# Editing a minibinder against an ester cyclase

Our target is an ester cyclase from Myxococcota, possibly one domain of the protein: MASMTKTDVIRRYYDELFNAGRTELVHELLAEDYVNHSTGSPDQPRDREGVAQVVRALRVAFPDLRYTIDDLVASDDAVVARTTMTGTHRGDFFGIAATGRAIRVSQITIERFRGERIVAHWRLTDELALMRQLGVIA

We start from this 82-residue minibinder: MSPAKELLEYYDKALKEEYPKDKDFIDEAKKVLNKRLDRMKDEKDKQQAVNVFYILLRQHLEIENSYGEPKLDREETLELFP

Here is the predicted structure of the unmutated complex.
């Protein structure tokens, strides 16, 4: 395949980068000037190397981490993904000690493209459901 | 200053830099969390509470600022802190 559609890129983003932990793909899938507008902590770099760091961190927290794509909506320069994040909390998750609890939370992302590469990312994760499922809030 | 307190000051600064118009609410949320921390004994539990505080408060501010004027129940968010 000489080129990828934007939806093909998003499928690789979830299936290969996140689900399979192929962090080297940040250089293939994300633009050199990529910005993550929805980083999970102030320590997380907003660039594509920061994405590699968060993938590694999430897989420590949830070794069975899996994003399932529930819906994709594409435009000329963007893809909106509705996904379900699942896993079992077996390692540190941003300062929350392993609980052994299973999670299943909804997420929506907006990935802005320049050509075939993601240049910007916005995300809403159901953090309230996540914290409740981990048992760290009522 | 304890490690949890240092972490809270770090997050306070980060939140105020990202959401400068919401400094009063961030200060209010910090006061609520500090009362909870004062009742805790274990340092790791305190740090976890601070991390949960940041996750919840940052998402509240992100969503609220997406709508312009405040549209979320701020009291509900304050009640969520460990």
């Amino acid at each position: 395949m000489a080129s990828m559609t934007k939806t093909d890129v998003i499928r690789r983003y979830y299936d290969e980068l996140f689900n399979a932990g192929r962090t080297e793909l940040v250089h293939e899938l994300l633009a050199e000037d990529y910005v993550n507008h929805s980083t999970g902590s102030p320590d997380q770099p907003r660039d594509r190397e920061g994405v590699a760091q968060v993938v590694r961190a999430l897989r420590v927290a949830f070794p069975d981490l899996r994003y399932t794509i529930d819906d994709l909506v594409a435009s000329d320069d963007a893809v909106v993904a509705r996904t379900t994040m699942t896993g079992t909390h077996r390692g540190d998750f941003f300062g929350i000690a392993a609980t052994g609890r299973a999670i299943r939370v909804s997420q929506i992302t907006i990935e802005r493209f320049r050509g075939e590469r993601i240049v910007a990312h916005w995300r809403l994760t159901d953090e309230l459901a996540l914290m409740r499922q981990l048992g760290v809030i009522a | 200053m304890s490690p949890a307190k240092e972490l809270l000051e770090y997050y306070d600064k980060a939140l105020k830099e990202e959401y400068p118009k919401d400094k009063d609410f961030i200060d209010e949320a910090k006061k609520v969390l500090n009362k909870r921390l004062d009742r805790m004994k274990d340092e790791k539990d305190k740090q976890q509470a601070v991390n949960v505080f940041y996750i919840l408060l940052r998402q509240h501010l992100e969503i609220e600022n997406s709508y312009g004027e405040p549209k979320l129940d701020r009291e509900e968010t304050l009640e969520l802190f460990p």

Binder helix 1 sits against the target loop around Pro42. Binder helix 3 runs across the target's Gly95–Ala97 loop, its strand at Leu124 and its helix bearing Glu127 and Met131. Every structure here, and every gain, loss or tie, is computed rather than measured.

Each variant is compared with the parent sequence, meaning the best design so far. Edited residues always belong to the binder.

## Arginine in place of Glu6, threonine in place of Asp73

Neither Glu6, in helix 1, nor Asp73, in a loop, steadily touches the target. Predicted binding is stronger, and both edits carry forward. The new residues also stay clear, while binder Tyr67 replaces Ile63 against target Leu124. The contacts offer no obvious explanation.

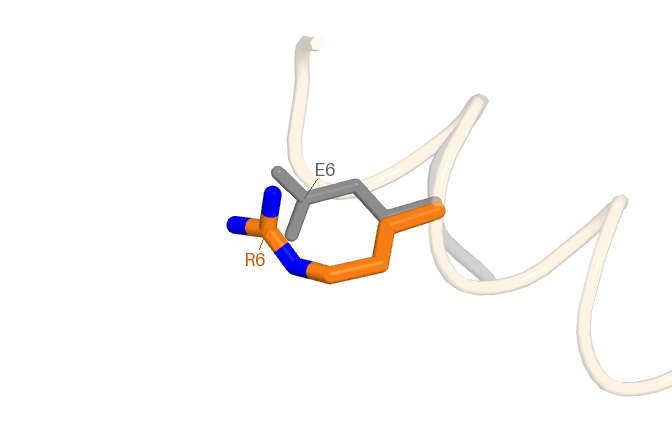
Arginine (orange) replaces Glu6 (gray), with no target residue, blue in these close-ups, near enough to draw. These views use one predicted model apiece and draw its polar contacts as dashes; only those that persist from model to model count as bonds in the text.

## Methionine in place of Gln48, proline in place of Lys71

Gln48, in helix 3, touches target Ile96 and hydrogen-bonds to the Ala97 backbone; loop residue Lys71 has no steady partner. Predicted binding is much weaker. Methionine reaches target Ile96 and Val136 but loses the hydrogen bond. That may be the cost, though proline could also strain the loop.

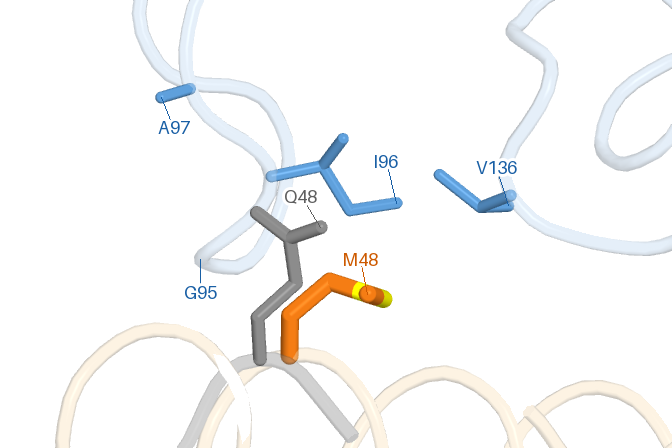
Methionine replaces Gln48 near target Ile96, Ala97 and Val136.

## Valine in place of Ala14, phenylalanine in place of Leu56

Ala14, in helix 1, meets target Pro42, and Leu56, in helix 3, meets target Met131 and Ile137. Predicted binding is sharply reduced. No reliable complex emerges, perhaps because larger side chains crowd these spots.

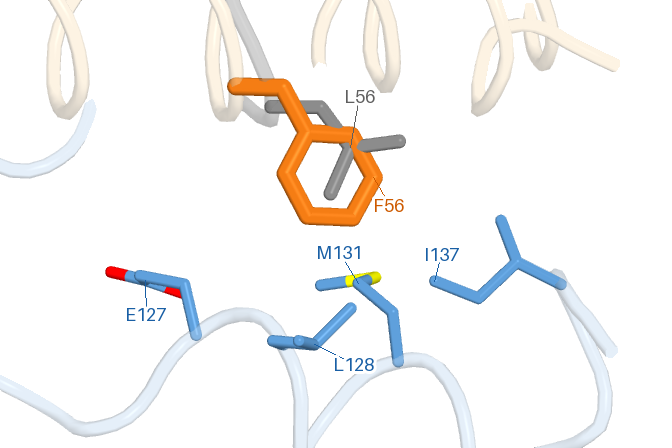
Phenylalanine replaces Leu56 near target Met131 and Ile137.

## Leucine in place of Tyr11, tyrosine in place of His60

Tyr11, in helix 1, rests on target Pro42; His60, in helix 3, lacks a steady contact. We get far weaker predicted binding. Leucine still reaches Pro42 and the new tyrosine finds no partner, but the binder's loop releases target Leu124 and Leu128, suggesting a shifted fit.

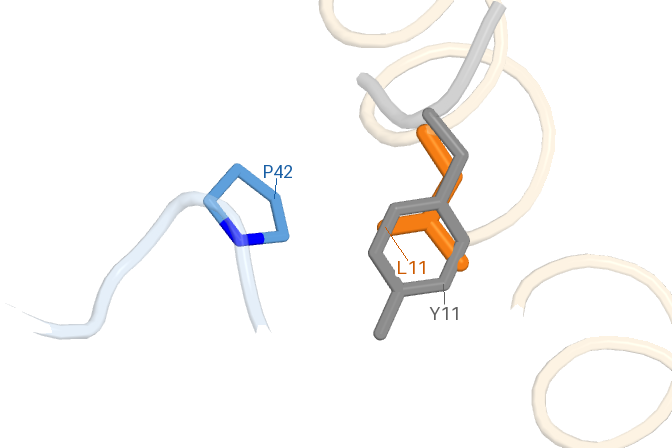
Leucine replaces Tyr11 beside target Pro42.

## Serine in place of Asn51, tyrosine in place of Leu72

Asn51, in helix 3, grazes target Phe94 and Gly95, while loop residue Leu72 touches target Leu128. Predicted binding is greatly reduced. Serine meets Gly95 and tyrosine keeps Leu128, but binder Tyr67 leaves target Leu124 and binder Arg58 nears target Arg46. Repulsion between those positive charges may contribute.

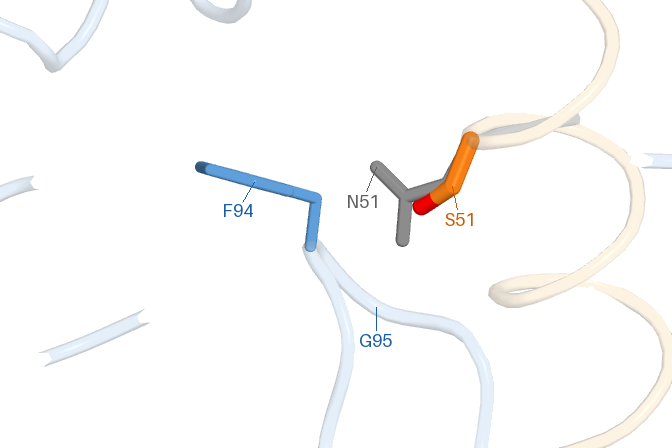
Serine replaces Asn51 near target Phe94 and Gly95.

## Lysine in place of Glu18, glycine in place of Ser66

In the parent sequence, neither Glu18, in helix 1, nor loop residue Ser66 holds a steady contact. Predicted binding is improved, and we keep both edits. Lysine only brushes target His37, and glycine has no partner. The benefit may be indirect: target Glu127 gains a salt bridge from binder Arg58 and a side-chain hydrogen bond from binder Gln59, although binder Glu62 now lies near its negative charge.

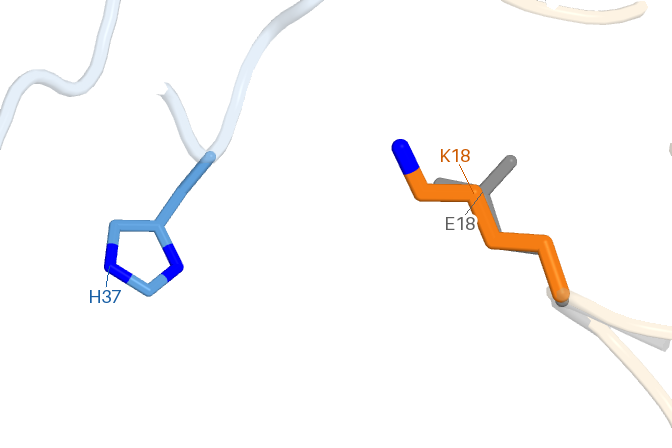
Lysine replaces Glu18 near target His37.

## Aspartate in place of Tyr67, arginine in place of Leu80

Loop residue Tyr67 covers target Leu124, and Leu80, in helix 4, skims target Leu128, Arg132, Ile137 and Ala138. This variant has much weaker predicted binding. Its placement is uncertain; plausibly, charges suit these largely nonpolar surfaces poorly.

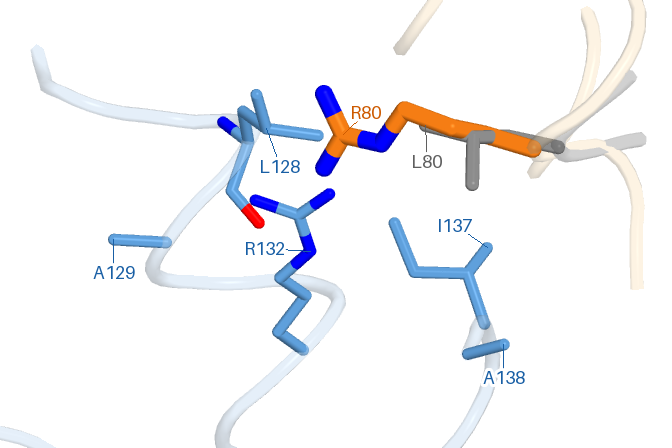
Arginine replaces Leu80 near target Leu128, Arg132 and Ile137, with the variant overlaid on the parent's pose.

## Valine in place of Gln48, phenylalanine in place of Tyr67

Gln48 bonds to the target's Ala97 backbone and touches Ile96; Tyr67 lies on target Leu124. Predicted binding is reduced by a wide margin. Valine meets target Gly95 and Ile96, and phenylalanine keeps Leu124. As with methionine, the Ala97 hydrogen bond disappears, a likely cost, though the missing tyrosine hydroxyl could matter too.

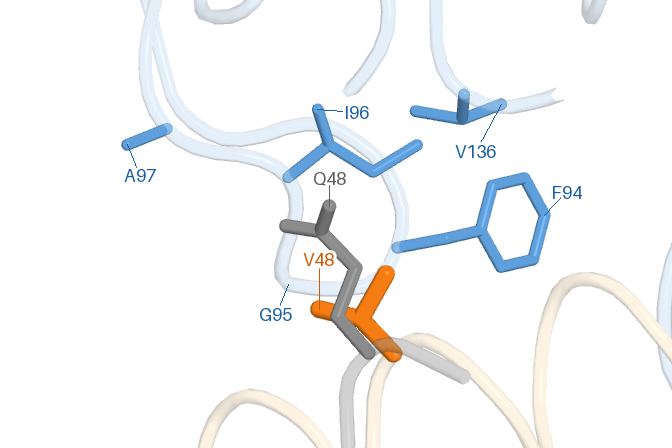
Valine replaces Gln48 near target Gly95, Ile96 and Ala97.

## Arginine in place of Asn51, glutamate in place of Tyr54

In helix 3, Asn51 touches target Gly95, and Tyr54 lies against target Ser41 and Pro42. Predicted binding is far weaker. Arginine hydrogen-bonds to the target backbone at Gly40 and Phe94, but glutamate hardly reaches Pro42. The added bonds may not repay the lost aromatic packing.

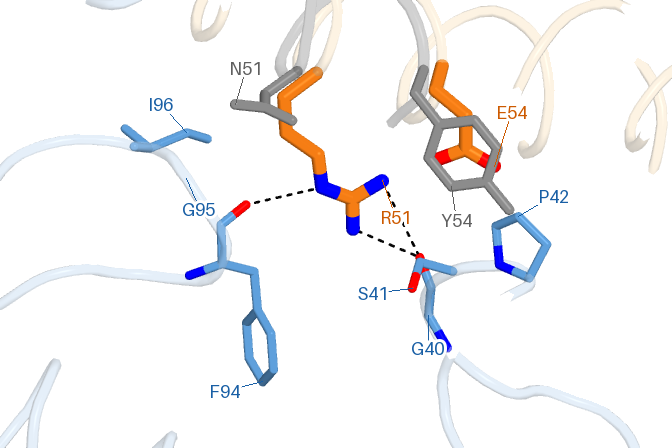
Arginine and glutamate replace Asn51 and Tyr54 near target Gly40, Pro42 and Phe94.

## Arginine in place of Glu62, phenylalanine in place of Tyr67

Both old residues touch target Leu124, and Glu62, in helix 3, sits near the like-charged target Glu127. The result is a large reduction in predicted binding. Both replacements keep Leu124, and arginine bonds to the target's Thr39 backbone, but it also approaches target Arg123. One repulsion seemingly replaces another, while binder Gln59 loses its hydrogen bonds to Glu127.

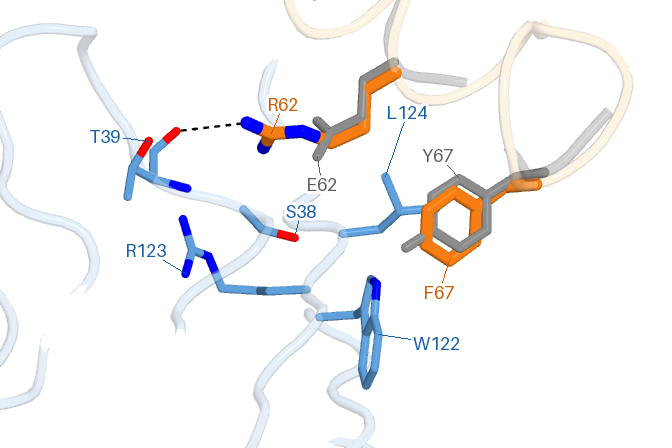
Arginine and phenylalanine replace Glu62 and Tyr67 near target Thr39, Arg123 and Leu124.

## Histidine in place of Arg58, threonine in place of Gln59

In helix 3, Arg58 forms a salt bridge with target Glu127. Gln59 hydrogen-bonds to that side chain and to the target backbone at Thr125 and Glu127. Predicted binding is weaker. Histidine merely grazes target Thr39, and threonine touches Glu127 without bonding, so both seem too short to maintain the network.

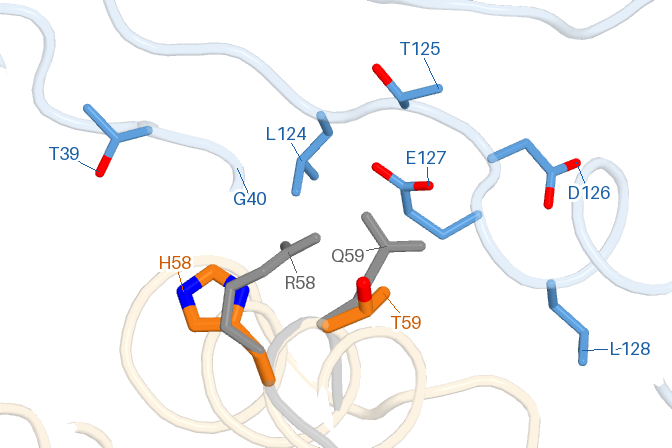
Histidine and threonine replace Arg58 and Gln59 near target Thr39, Thr125 and Glu127.

## Serine in place of Val52, phenylalanine in place of Leu80

Val52, in helix 3, nestles against target Ile96 and Val136; Leu80 lightly touches the surface around target Ile137. Predicted binding is heavily reduced. The complex cannot be modelled reliably. Serine may be too polar for its patch, or phenylalanine too bulky.

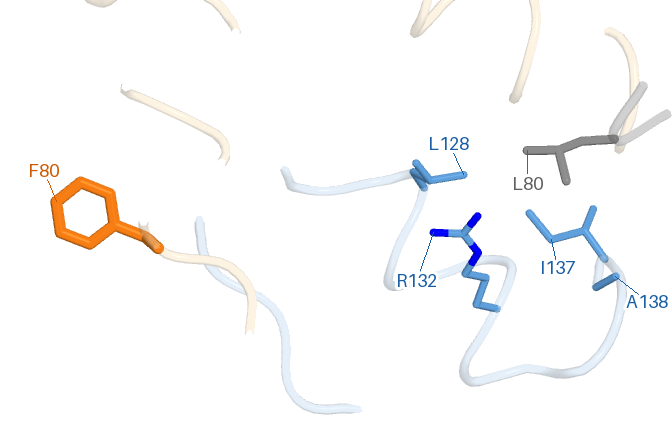
Phenylalanine replaces Leu80 near target Leu128 and Ile137, with the variant overlaid on the parent's pose.

## Serine in place of Tyr54, leucine in place of Glu62

Tyr54 contacts target Ser41 and Pro42, and Glu62 lies on target Leu124, near Glu127. We see much weaker predicted binding. There is no dependable pose to inspect, but serine, like glutamate earlier, removes a ring that probably supports Pro42. Leucine may share the blame.

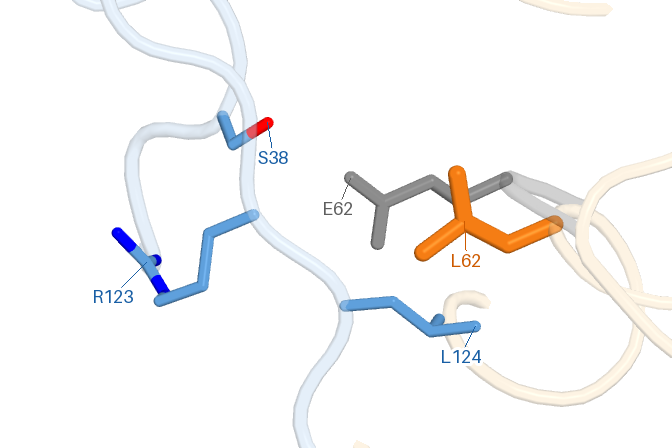
Leucine replaces Glu62 near target Ser38, Arg123 and Leu124.

## Valine in place of Ile55, methionine in place of Leu72

Ile55, in helix 3, touches target Glu127 and Met131, and Leu72 touches target Leu128. Predicted binding is reduced. Those contacts survive, and valine adds target Phe94, but binder Gln48 loses its bond to target Ala97. The smaller side chain may let the helix settle differently.

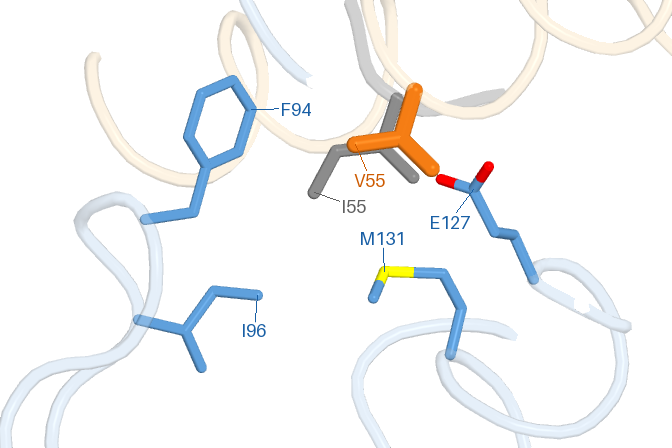
Valine replaces Ile55 near target Phe94, Glu127 and Met131.

## Arginine in place of Lys18, alanine in place of Gln59

Lys18 brushes target His37, while Gln59 hydrogen-bonds to target Thr125 and Glu127. Predicted binding is far weaker. Arginine just reaches target Thr39, and alanine touches Glu127 without bonding. Together with the threonine variant, this suggests that the glutamine's amide matters.

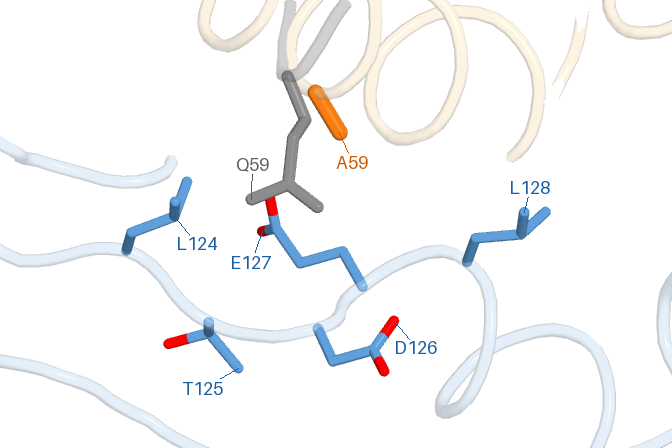
Alanine replaces Gln59 near target Thr125 and Glu127.

## Leucine in place of Glu62, proline in place of Leu80

Glu62 rests on target Leu124 beside Glu127, and Leu80 skims the area around target Ile137. The variant shows greatly reduced predicted binding. Again, a design with Leu62 yields no trustworthy complex. That position may need a polar tip, though proline could also disrupt helix 4.

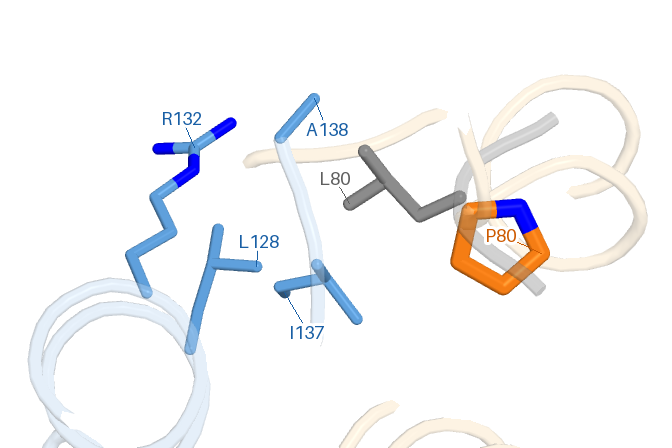
Proline replaces Leu80 near target Leu128, Arg132 and Ile137.

## Glutamine in place of Glu62, alanine in place of Pro82

Glu62 touches target Leu124 near the negative Glu127; Pro82, at the chain's end, grazes target Val136. Predicted binding is stronger, and both edits stay. Glutamine keeps Leu124 and hydrogen-bonds to the target's Arg123 backbone, while alanine makes no steady contact. A neutral amide plausibly avoids the repulsions of glutamate and arginine while offering a bond leucine cannot, although alanine may contribute.

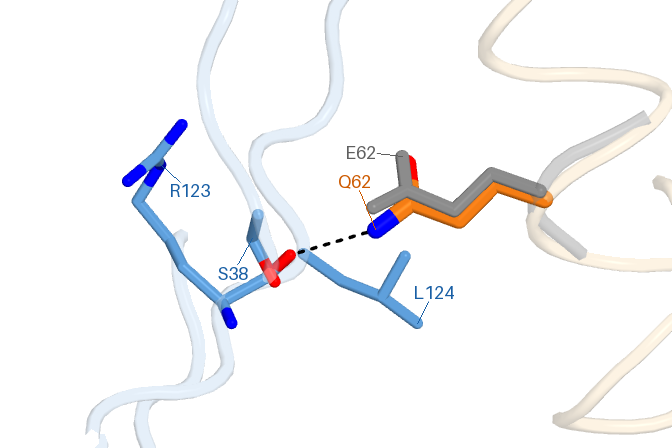
Glutamine replaces Glu62 near target Ser38, Arg123 and Leu124.

## What this target wants from a binder

That variant is our best, with a confidently modelled interface and far stronger predicted binding than the start. It carries Arg6, Lys18, Gln62, Gly66, Thr73 and Ala82: MSPAKRLLEYYDKALKEKYPKDKDFIDEAKKVLNKRLDRMKDEKDKQQAVNVFYILLRQHLQIENGYGEPKLTREETLELFA

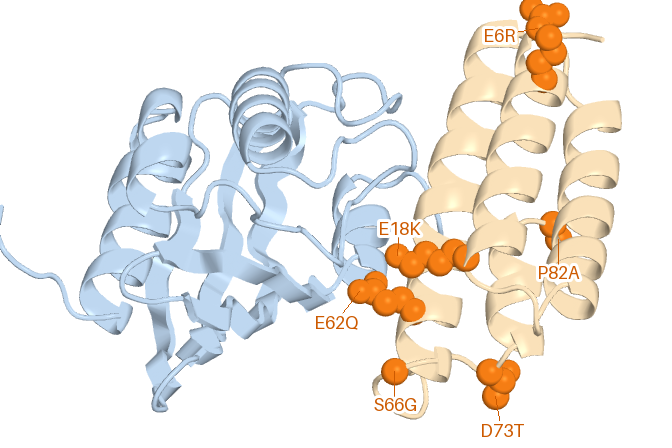
The final complex shows the target in pale blue, the binder in pale orange and the changed side chains as orange spheres.

Because edits come in pairs, preferences at single positions remain inferences. The predictions favor a helix 3 that combines packing with well-placed polar groups. Binder Val52, Ile55 and Leu56 supply aliphatic side chains for the target patch of Ile96, Met131, Val136 and Ile137. Binder Tyr54 offers a ring to target Pro42, alongside Tyr10, Tyr11 and the small Ala14. Further along, binder Tyr67, Leu72 and Leu80 cover target Leu124, Leu128 and Ile137.

For polar contacts, the predictions favor arginine at binder position 58, facing target Glu127, and glutamines at 48, 59 and 62, reaching the target backbone. They disfavor stripping those amides, placing either charge at 62, and putting charge or extra bulk on the nonpolar patches.